Client: What is the target, and where does the binder sit on it?

Consultant: It is a response regulator from Aquimarina, possibly just one domain of the protein. The site is a short strand and its adjoining loop, flanked by two helices.

Client: The target sequence is: MLKPINILISEDENLNFVLLQKLLQRIIKSPLNIQHAINGKEAVEFCTQDTDLILMDIEMPIMNGFDASEILKQRYPNIPIIIQTAHCSKDHRLKAKKLGCNAFLAKPIIRKDFESLVSYILPAVAAC

The starting binder, a nanobody numbered sequentially along its chain, is: QVQLQESGGGLVQAGGSLRLSCAASGRTSSIKIVGWFRQAPGKEREFVAAISLIDGSTKYVDSVKGRFTISRDNSKNTVYLEMNSLKPEDTAVYYCGAMKWYTTVVDDPDDYDYWGQGTQVTVSS

Predicted structure:
Amino acid sequence: MLKPINILISEDENLNFVLLQKLLQRIIKSPLNIQHAINGKEAVEFCTQDTDLILMDIEMPIMNGFDASEILKQRYPNIPIIIQTAHCSKDHRLKAKKLGCNAFLAKPIIRKDFESLVSYILPAVAAC
Amino acid sequence: QVQLQESGGGLVQAGGSLRLSCAASGRTSSIKIVGWFRQAPGKEREFVAAISLIDGSTKYVDSVKGRFTISRDNSKNTVYLEMNSLKPEDTAVYYCGAMKWYTTVVDDPDDYDYWGQGTQVTVSS
Repeated sequence: MLKPINILISEDENLNFVLLQKLLQRIIKSPLNIQHAINGKEAVEFCTQDTDLILMDIEMPIMNGFDASEILKQRYPNIPIIIQTAHCSKDHRLKAKKLGCNAFLAKPIIRKDFESLVSYILPAVAAC
Repeated sequence: QVQLQESGGGLVQAGGSLRLSCAASGRTSSIKIVGWFRQAPGKEREFVAAISLIDGSTKYVDSVKGRFTISRDNSKNTVYLEMNSLKPEDTAVYYCGAMKWYTTVVDDPDDYDYWGQGTQVTVSS
């Protein structure tokens, strides 16, 4: 029996969350647990040591994705964080890199790019 | 900790072909993206093509699509740029750059961590 994969998706737009959920369900053959945070504060609150991957949108209410990512990288330095955003400024890319986030994906998310990245980050469970 | 060395430049007539190589040494396992850029005299360094070392996906500037092909040698730390149907406008110093980080934004030279020293490509009319 394959180990469950725990993924935290921090995304304040429901349609974007559903897209990411469907992409993950197509890629991951193991049992998949997805938790949805709608802001950075919930992302920090919901993440545990059992979380395998965090998909983090930047522009969210209450606490933005950069502030959440900084806290989560300090608490859980080994949990990979993928930044995703419609706003791809150089400042945002450099900040994500400086915080130690594992990747930066510009929206709209292209299925092939997303599949390749998830398979690279989670090779044991995302068979291709 | 990564060194990049371009080779394969030269003088060629319009319509001709060249193959550039970018050989990486050092801590090459950290490299996620390799890109080719070019700089003509008096101009800014501009994006030509990039390849992801994660999955081999590629991106090209529109002016070279269909003429240039970026590829990699999986058994060696080398990325190639095959340039066909060369035009005088392609004359430039070509640089390879490497990025330690995965991003879908590959066309900004400021995101690249390592650079080679360049190889001259001259296309005569």

How do they meet?

Consultant: All structures and binding changes here are computed, not measured, reflecting how a model rates each variant's interface. The binder's CDR3 runs along target strand A103 to L105, and its aspartates pair with target K90, R93 and K97 on one helix. CDR1 and CDR2 reach target S116 and Y120 on the other. Each round is compared with the parent, the best design so far.

Client: What do the binder substitutions K32R, T103I and D110N do in the first round?

Consultant: Predicted binding is far weaker. In the parent, binder K32 hydrogen-bonds to target Y120, T103 bonds to the backbone of target F104, and D110 forms a salt bridge with target K90. Isoleucine lacks the hydroxyl and asparagine the charge, but the variant has no reliable pose, so the cause stays open.

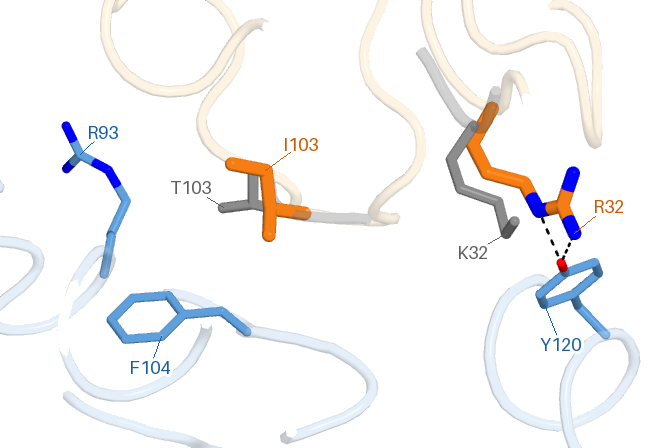
Binder T103I and K32R with target R93, F104 and Y120, showing old side chains in gray, new ones in orange and target residues in blue. These views use one predicted model apiece and draw its polar contacts as dashes; the text goes by what most predictions agree on, which may be fewer bonds.

Client: What about M99Q?

Consultant: The modelled interface deteriorates. Binder M99, in CDR3, makes no consistent contact with the target, and the variant cannot be placed with confidence. Contacts don't explain this, though methionine may support the loop's shape.

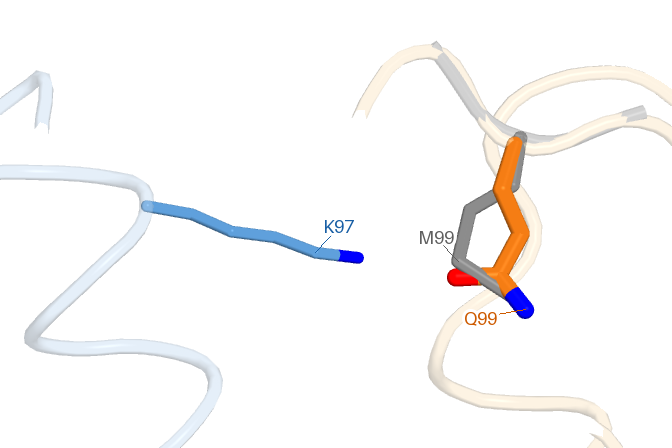
Binder M99Q with target K97.

Client: And Y102K?

Consultant: Predicted affinity is much lower. Binder Y102 lies against target A103, L105 and L117, while its backbone hydrogen-bonds to that of target F104. The lysine variant gives no trustworthy pose. A flexible, charged side chain probably suits this hydrophobic patch poorly.

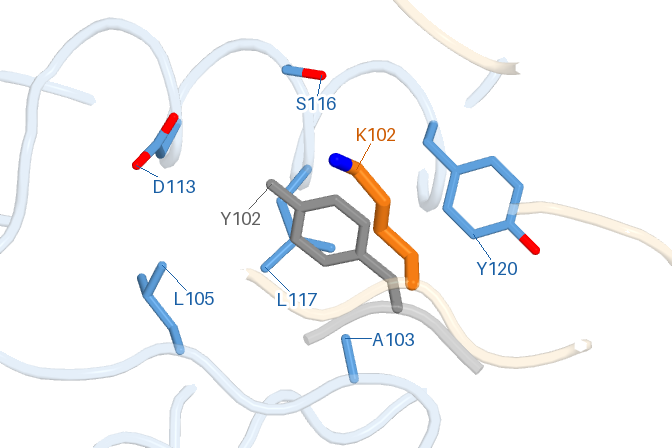
Binder Y102K with target A103, L105, L117 and neighbouring residues.

Client: How does K32W fare?

Consultant: The modelled interface improves, and this becomes the parent. In CDR1, the lysine touched only target Y120. Tryptophan gives up that hydrogen bond but covers target L117, Y120 and I121, so extra nonpolar contact plausibly helps.

Elsewhere, binder I54 reaches target L117, and binder Y102 adds a backbone bond to target N102. Binder D55 loses its bond to target S116, and binder W101 loses its contacts with target A96 and C101.

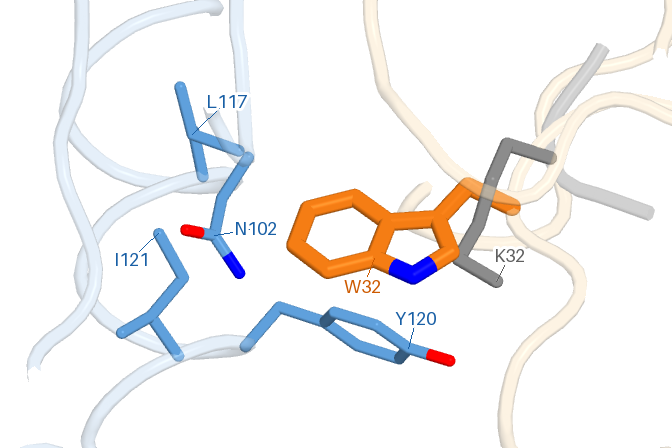
Binder K32W with target L117, Y120 and I121.

Client: What happens with D108E and Y112R?

Consultant: Predicted binding weakens. Binder D108 formed salt bridges with both target K90 and R93, whereas the longer glutamate keeps only K90. Binder residue 112 retains its backbone bond to target K97, but arginine brings positive charge toward a basic helix. Either could outweigh the contacts binder T103 gains with target R93 and F104.

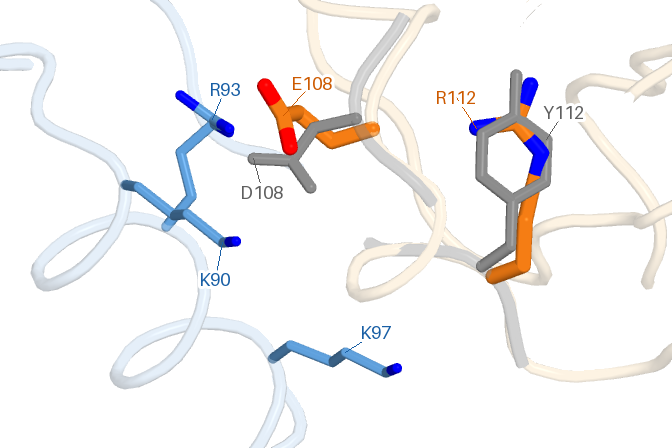
Binder D108E and Y112R with target K90, R93 and K97.

Client: And S29M, T103E and D108E together?

Consultant: The modelled interface deteriorates sharply. Binder S29 only grazed target Y120, and T103 only brushed target R93 and F104, while D108 held two salt bridges. D108E has now appeared in two setbacks, but never alone, and without a dependable pose the three effects cannot be separated.

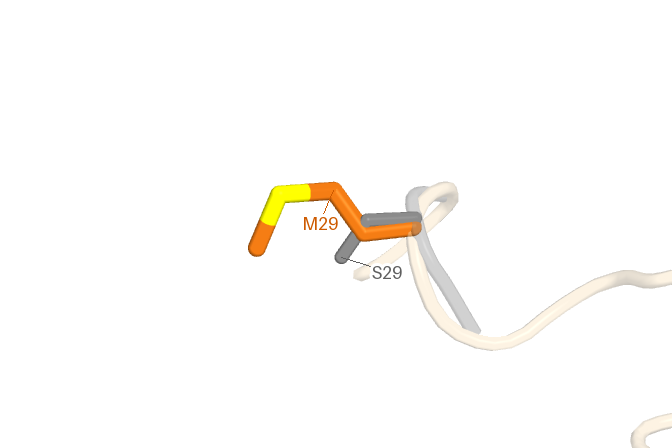
Binder S29M, with the variant laid onto the earlier design's pose and no target residue close enough to draw.

Client: What does D113E do in the binder?

Consultant: It lowers predicted affinity. Binder D113 formed a salt bridge with target K97. Glutamate still touches that lysine but loses the bridge, and binder Y112 loses its backbone bond to it too. Since the charge is unchanged, the extra carbon probably upsets the geometry.

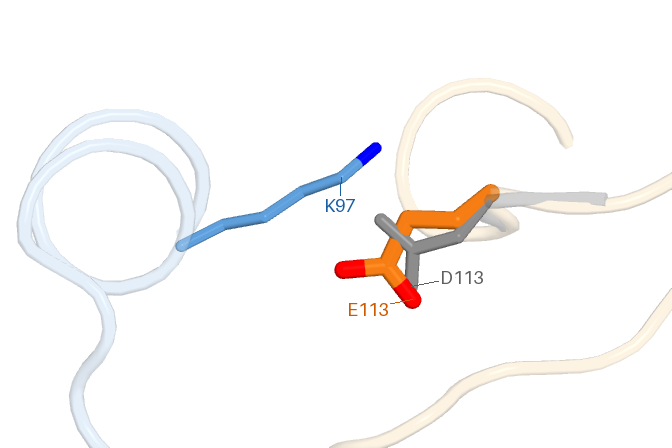
Binder D113E with target K97.

Client: How about T103V with V105T?

Consultant: Predicted binding is stronger, and both are carried forward. At binder position 103, valine rests against target R93, which threonine only brushed. At 105, threonine turns a nonpolar contact with that arginine into a hydrogen bond. Binder D108 loses some contact with target K90 but keeps its salt bridges.

Arginine has a hydrocarbon stem and a polar tip, so this pair may suit both parts. Neither substitution can take the credit alone.

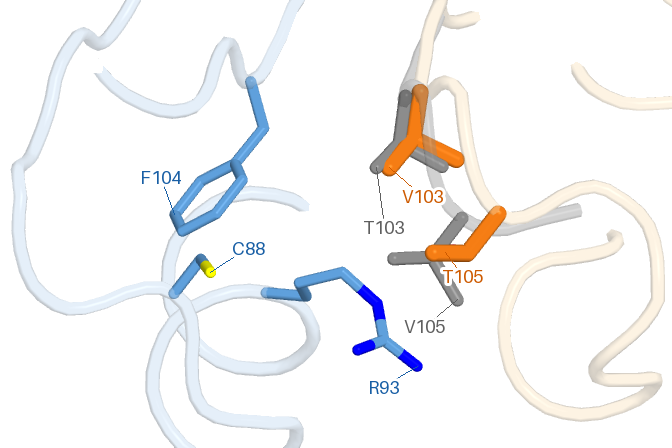
Binder T103V and V105T with target R93 and F104.

Client: What follows from W32K, P109E and D113A?

Consultant: Predicted affinity falls steeply, and no convincing pose emerges. Binder W32 covered target L117, Y120 and I121, and binder D113 paired with target K97, which alanine cannot do. Binder P109 had no regular contact, though proline may stiffen CDR3. Any of these could contribute.

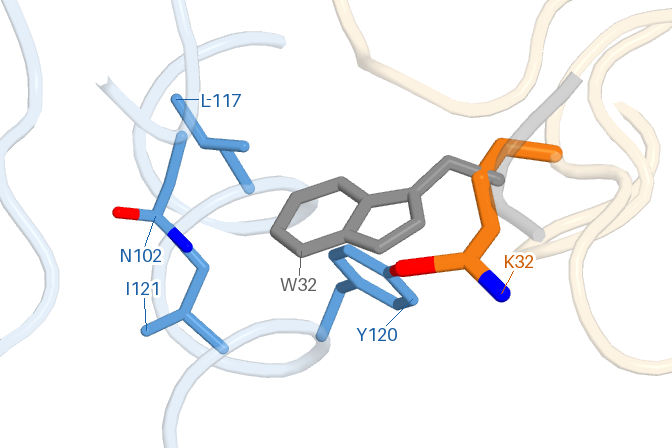
Binder W32K with target L117, Y120 and I121.

Client: And W32K alone?

Consultant: Predicted binding is essentially unchanged, and the parent keeps W32. Lysine holds on to target Y120 while giving up L117 and I121. Tryptophan's earlier advantage therefore seems to depend on the rest of the binder. This also points to P109E, D113A or the combination as the trouble in the previous round.

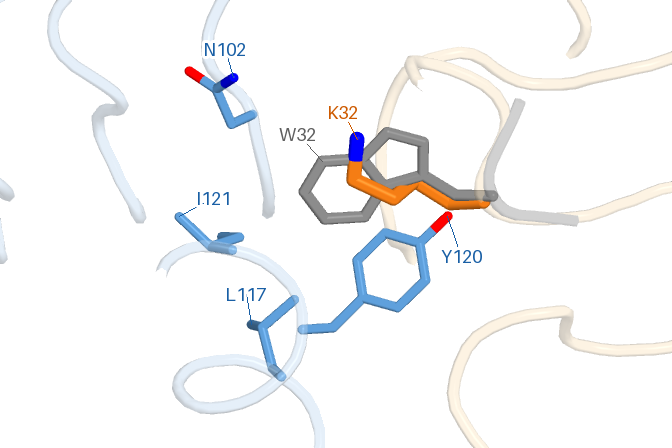
Binder W32K, as a single substitution, with target L117, Y120 and I121.

Client: What do I54F and T104N give?

Consultant: A deterioration of the modelled interface. In CDR2, phenylalanine meets the same target S116 and Y120 as isoleucine, so its bulk finds no new partner. In CDR3, asparagine loses the faint contact binder T104 had with target D113. Binder T105 gains some contact with target R93, and these small shifts don't clearly explain the result.

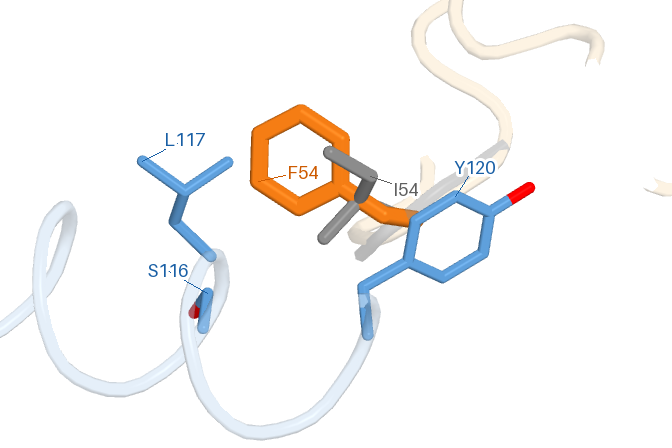
Binder I54F with target S116, L117 and Y120.

Client: What about Y102N, D108Y and D111N?

Consultant: Predicted binding is much weaker, with no pose to rely on. The binder loses the ring that covered target A103, L105 and L117. It also loses two negative charges, since D108 paired with target K90 and R93, and D111 with R93. Both the hydrophobic and the charged contacts probably suffer, in unknown proportions.

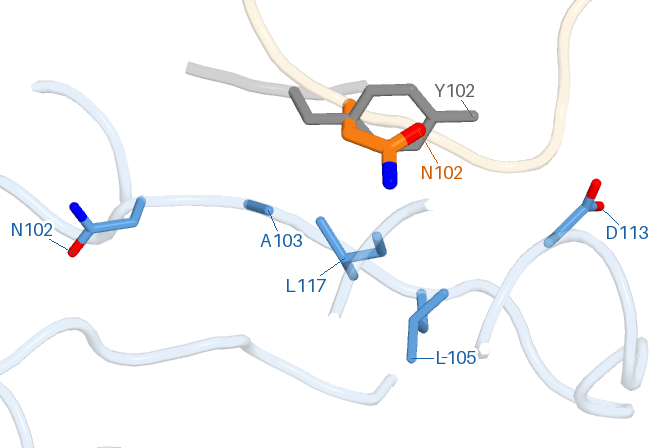
Binder Y102N with target A103, L105, L117 and neighbouring residues.

Client: And L53Y, D55N and Y102W?

Consultant: Predicted affinity stays about level, so none is kept. Binder W102 preserves the tyrosine's backbone bonds and hydrophobic contacts, and also reaches target D113, suggesting that another aromatic ring fits here. Binder Y53 only skims target Y120, as leucine did. Binder N55 sits more firmly against target S116, while T105 loses its hydrogen bond to target R93. Gains and losses may cancel.

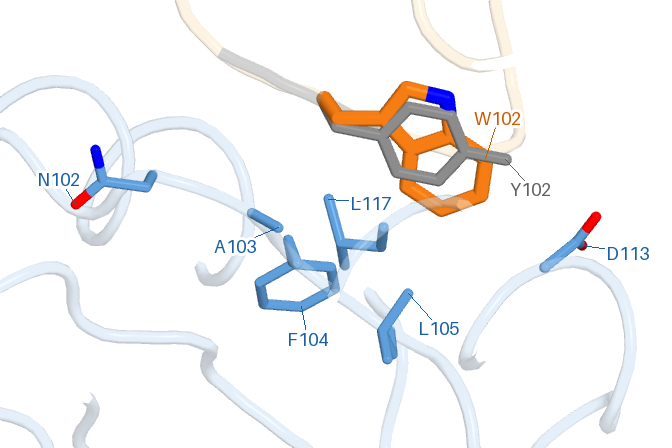
Binder Y102W with target A103, F104, L105, D113 and L117.

Client: How do Y102I, V103Y and Y112D turn out?

Consultant: The modelled interface deteriorates badly, and the binder's placement is uncertain. Isoleucine is hydrophobic but lacks the flat ring that lay on target A103, L105 and L117. Tyrosine may be too large where binder V103 met target R93. Binder Y112 bonded to target K97 through its backbone, so aspartate's effect could be indirect. No single cause is isolated.

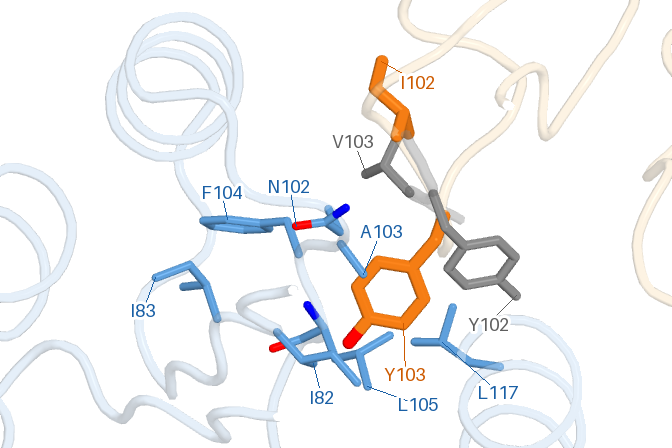
Binder Y102I and V103Y, laid onto the earlier design's pose, with target A103, F104, L105 and L117 among the residues drawn.

Client: What does D55G do?

Consultant: Predicted affinity is far lower. Binder D55 had only a glancing contact with target S116, which glycine loses, while binder D108 gains some contact with target K90. That hardly explains so large a drop. Asparagine was tolerated here alongside other substitutions, so glycine's flexibility in CDR2 seems a likelier cause than the missing charge.

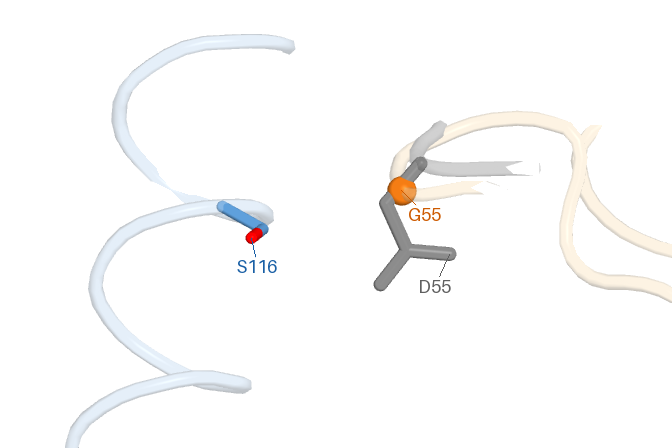
Binder D55G with target S116.

Client: And L53S, D111G and D113P?

Consultant: Predicted binding weakens greatly, leaving no credible pose. Binder L53 only grazed target Y120, but binder D111 and D113 formed salt bridges with target R93 and K97. Both acids are gone, and glycine and proline may also reshape CDR3, so charge and shape cannot be told apart.

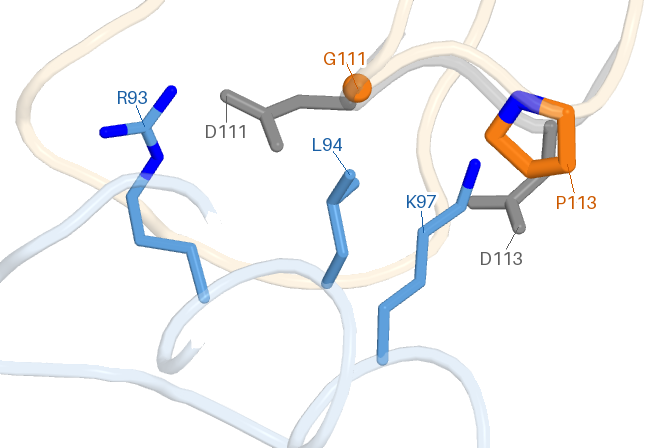
Binder D111G and D113P, laid onto the earlier design's pose, with target R93, L94 and K97.

Client: What about S30T, W32K and I54V?

Consultant: The modelled interface improves, and all three are kept. Binder residue 30 has no lasting target contact before or after. Binder K32 touches only target Y120, giving up L117 and I121, and V54 meets target S116 and Y120 as isoleucine did. W32K alone was neutral, which suggests S30T, I54V or the combination is responsible, but the contacts don't show why.

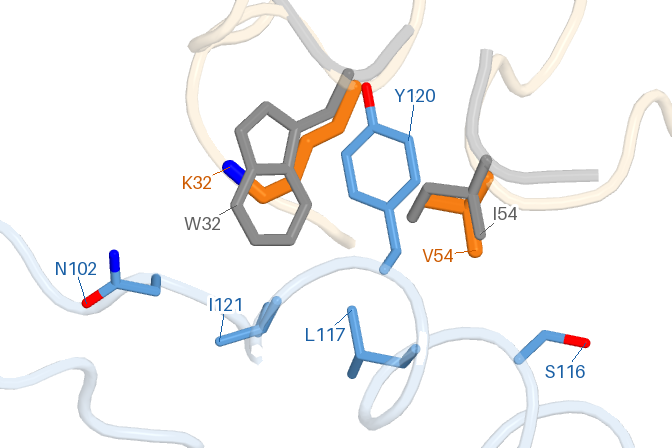
Binder W32K and I54V with target S116, L117, Y120 and I121.

Client: Which design is best overall?

Consultant: That last one, with a confidently modelled interface and far stronger predicted binding than the start. It carries S30T, I54V, T103V and V105T, with position 32 back to lysine.

Its sequence is: QVQLQESGGGLVQAGGSLRLSCAASGRTSTIKIVGWFRQAPGKEREFVAAISLVDGSTKYVDSVKGRFTISRDNSKNTVYLEMNSLKPEDTAVYYCGAMKWYVTTVDDPDDYDYWGQGTQVTVSS

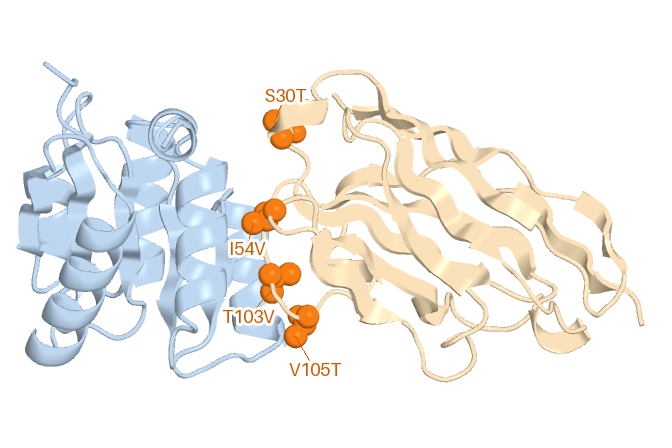
The whole final complex, with the target in pale blue, the binder in pale orange and side chains that differ from the start as orange spheres.

Client: So what does this target want from a binder?

Consultant: The predictions favor an aromatic residue at binder position 102, covering target A103, L105 and L117 while its backbone pairs with target N102 and F104. Beside it, binder W101, never varied, lies against target R93, K97 and F104.

For the basic helix, they favor binder aspartates at 108, 110 and 111 facing target K90 and R93, with V103 and T105 adding nonpolar contact and a hydrogen bond to R93. Aspartate is also preferred to glutamate at binder 113, although its bridge to target K97 is absent from the final model.

Around target S116 and Y120, they favor a compact aliphatic residue at binder 54, and accept lysine or tryptophan at 32. They argue against lysine at binder 102, glutamine at 99 and glycine at 55, even though the final D55 lies near the like charge of target D113. Removing CDR3 acids also looks risky, though that evidence comes only from combined substitutions.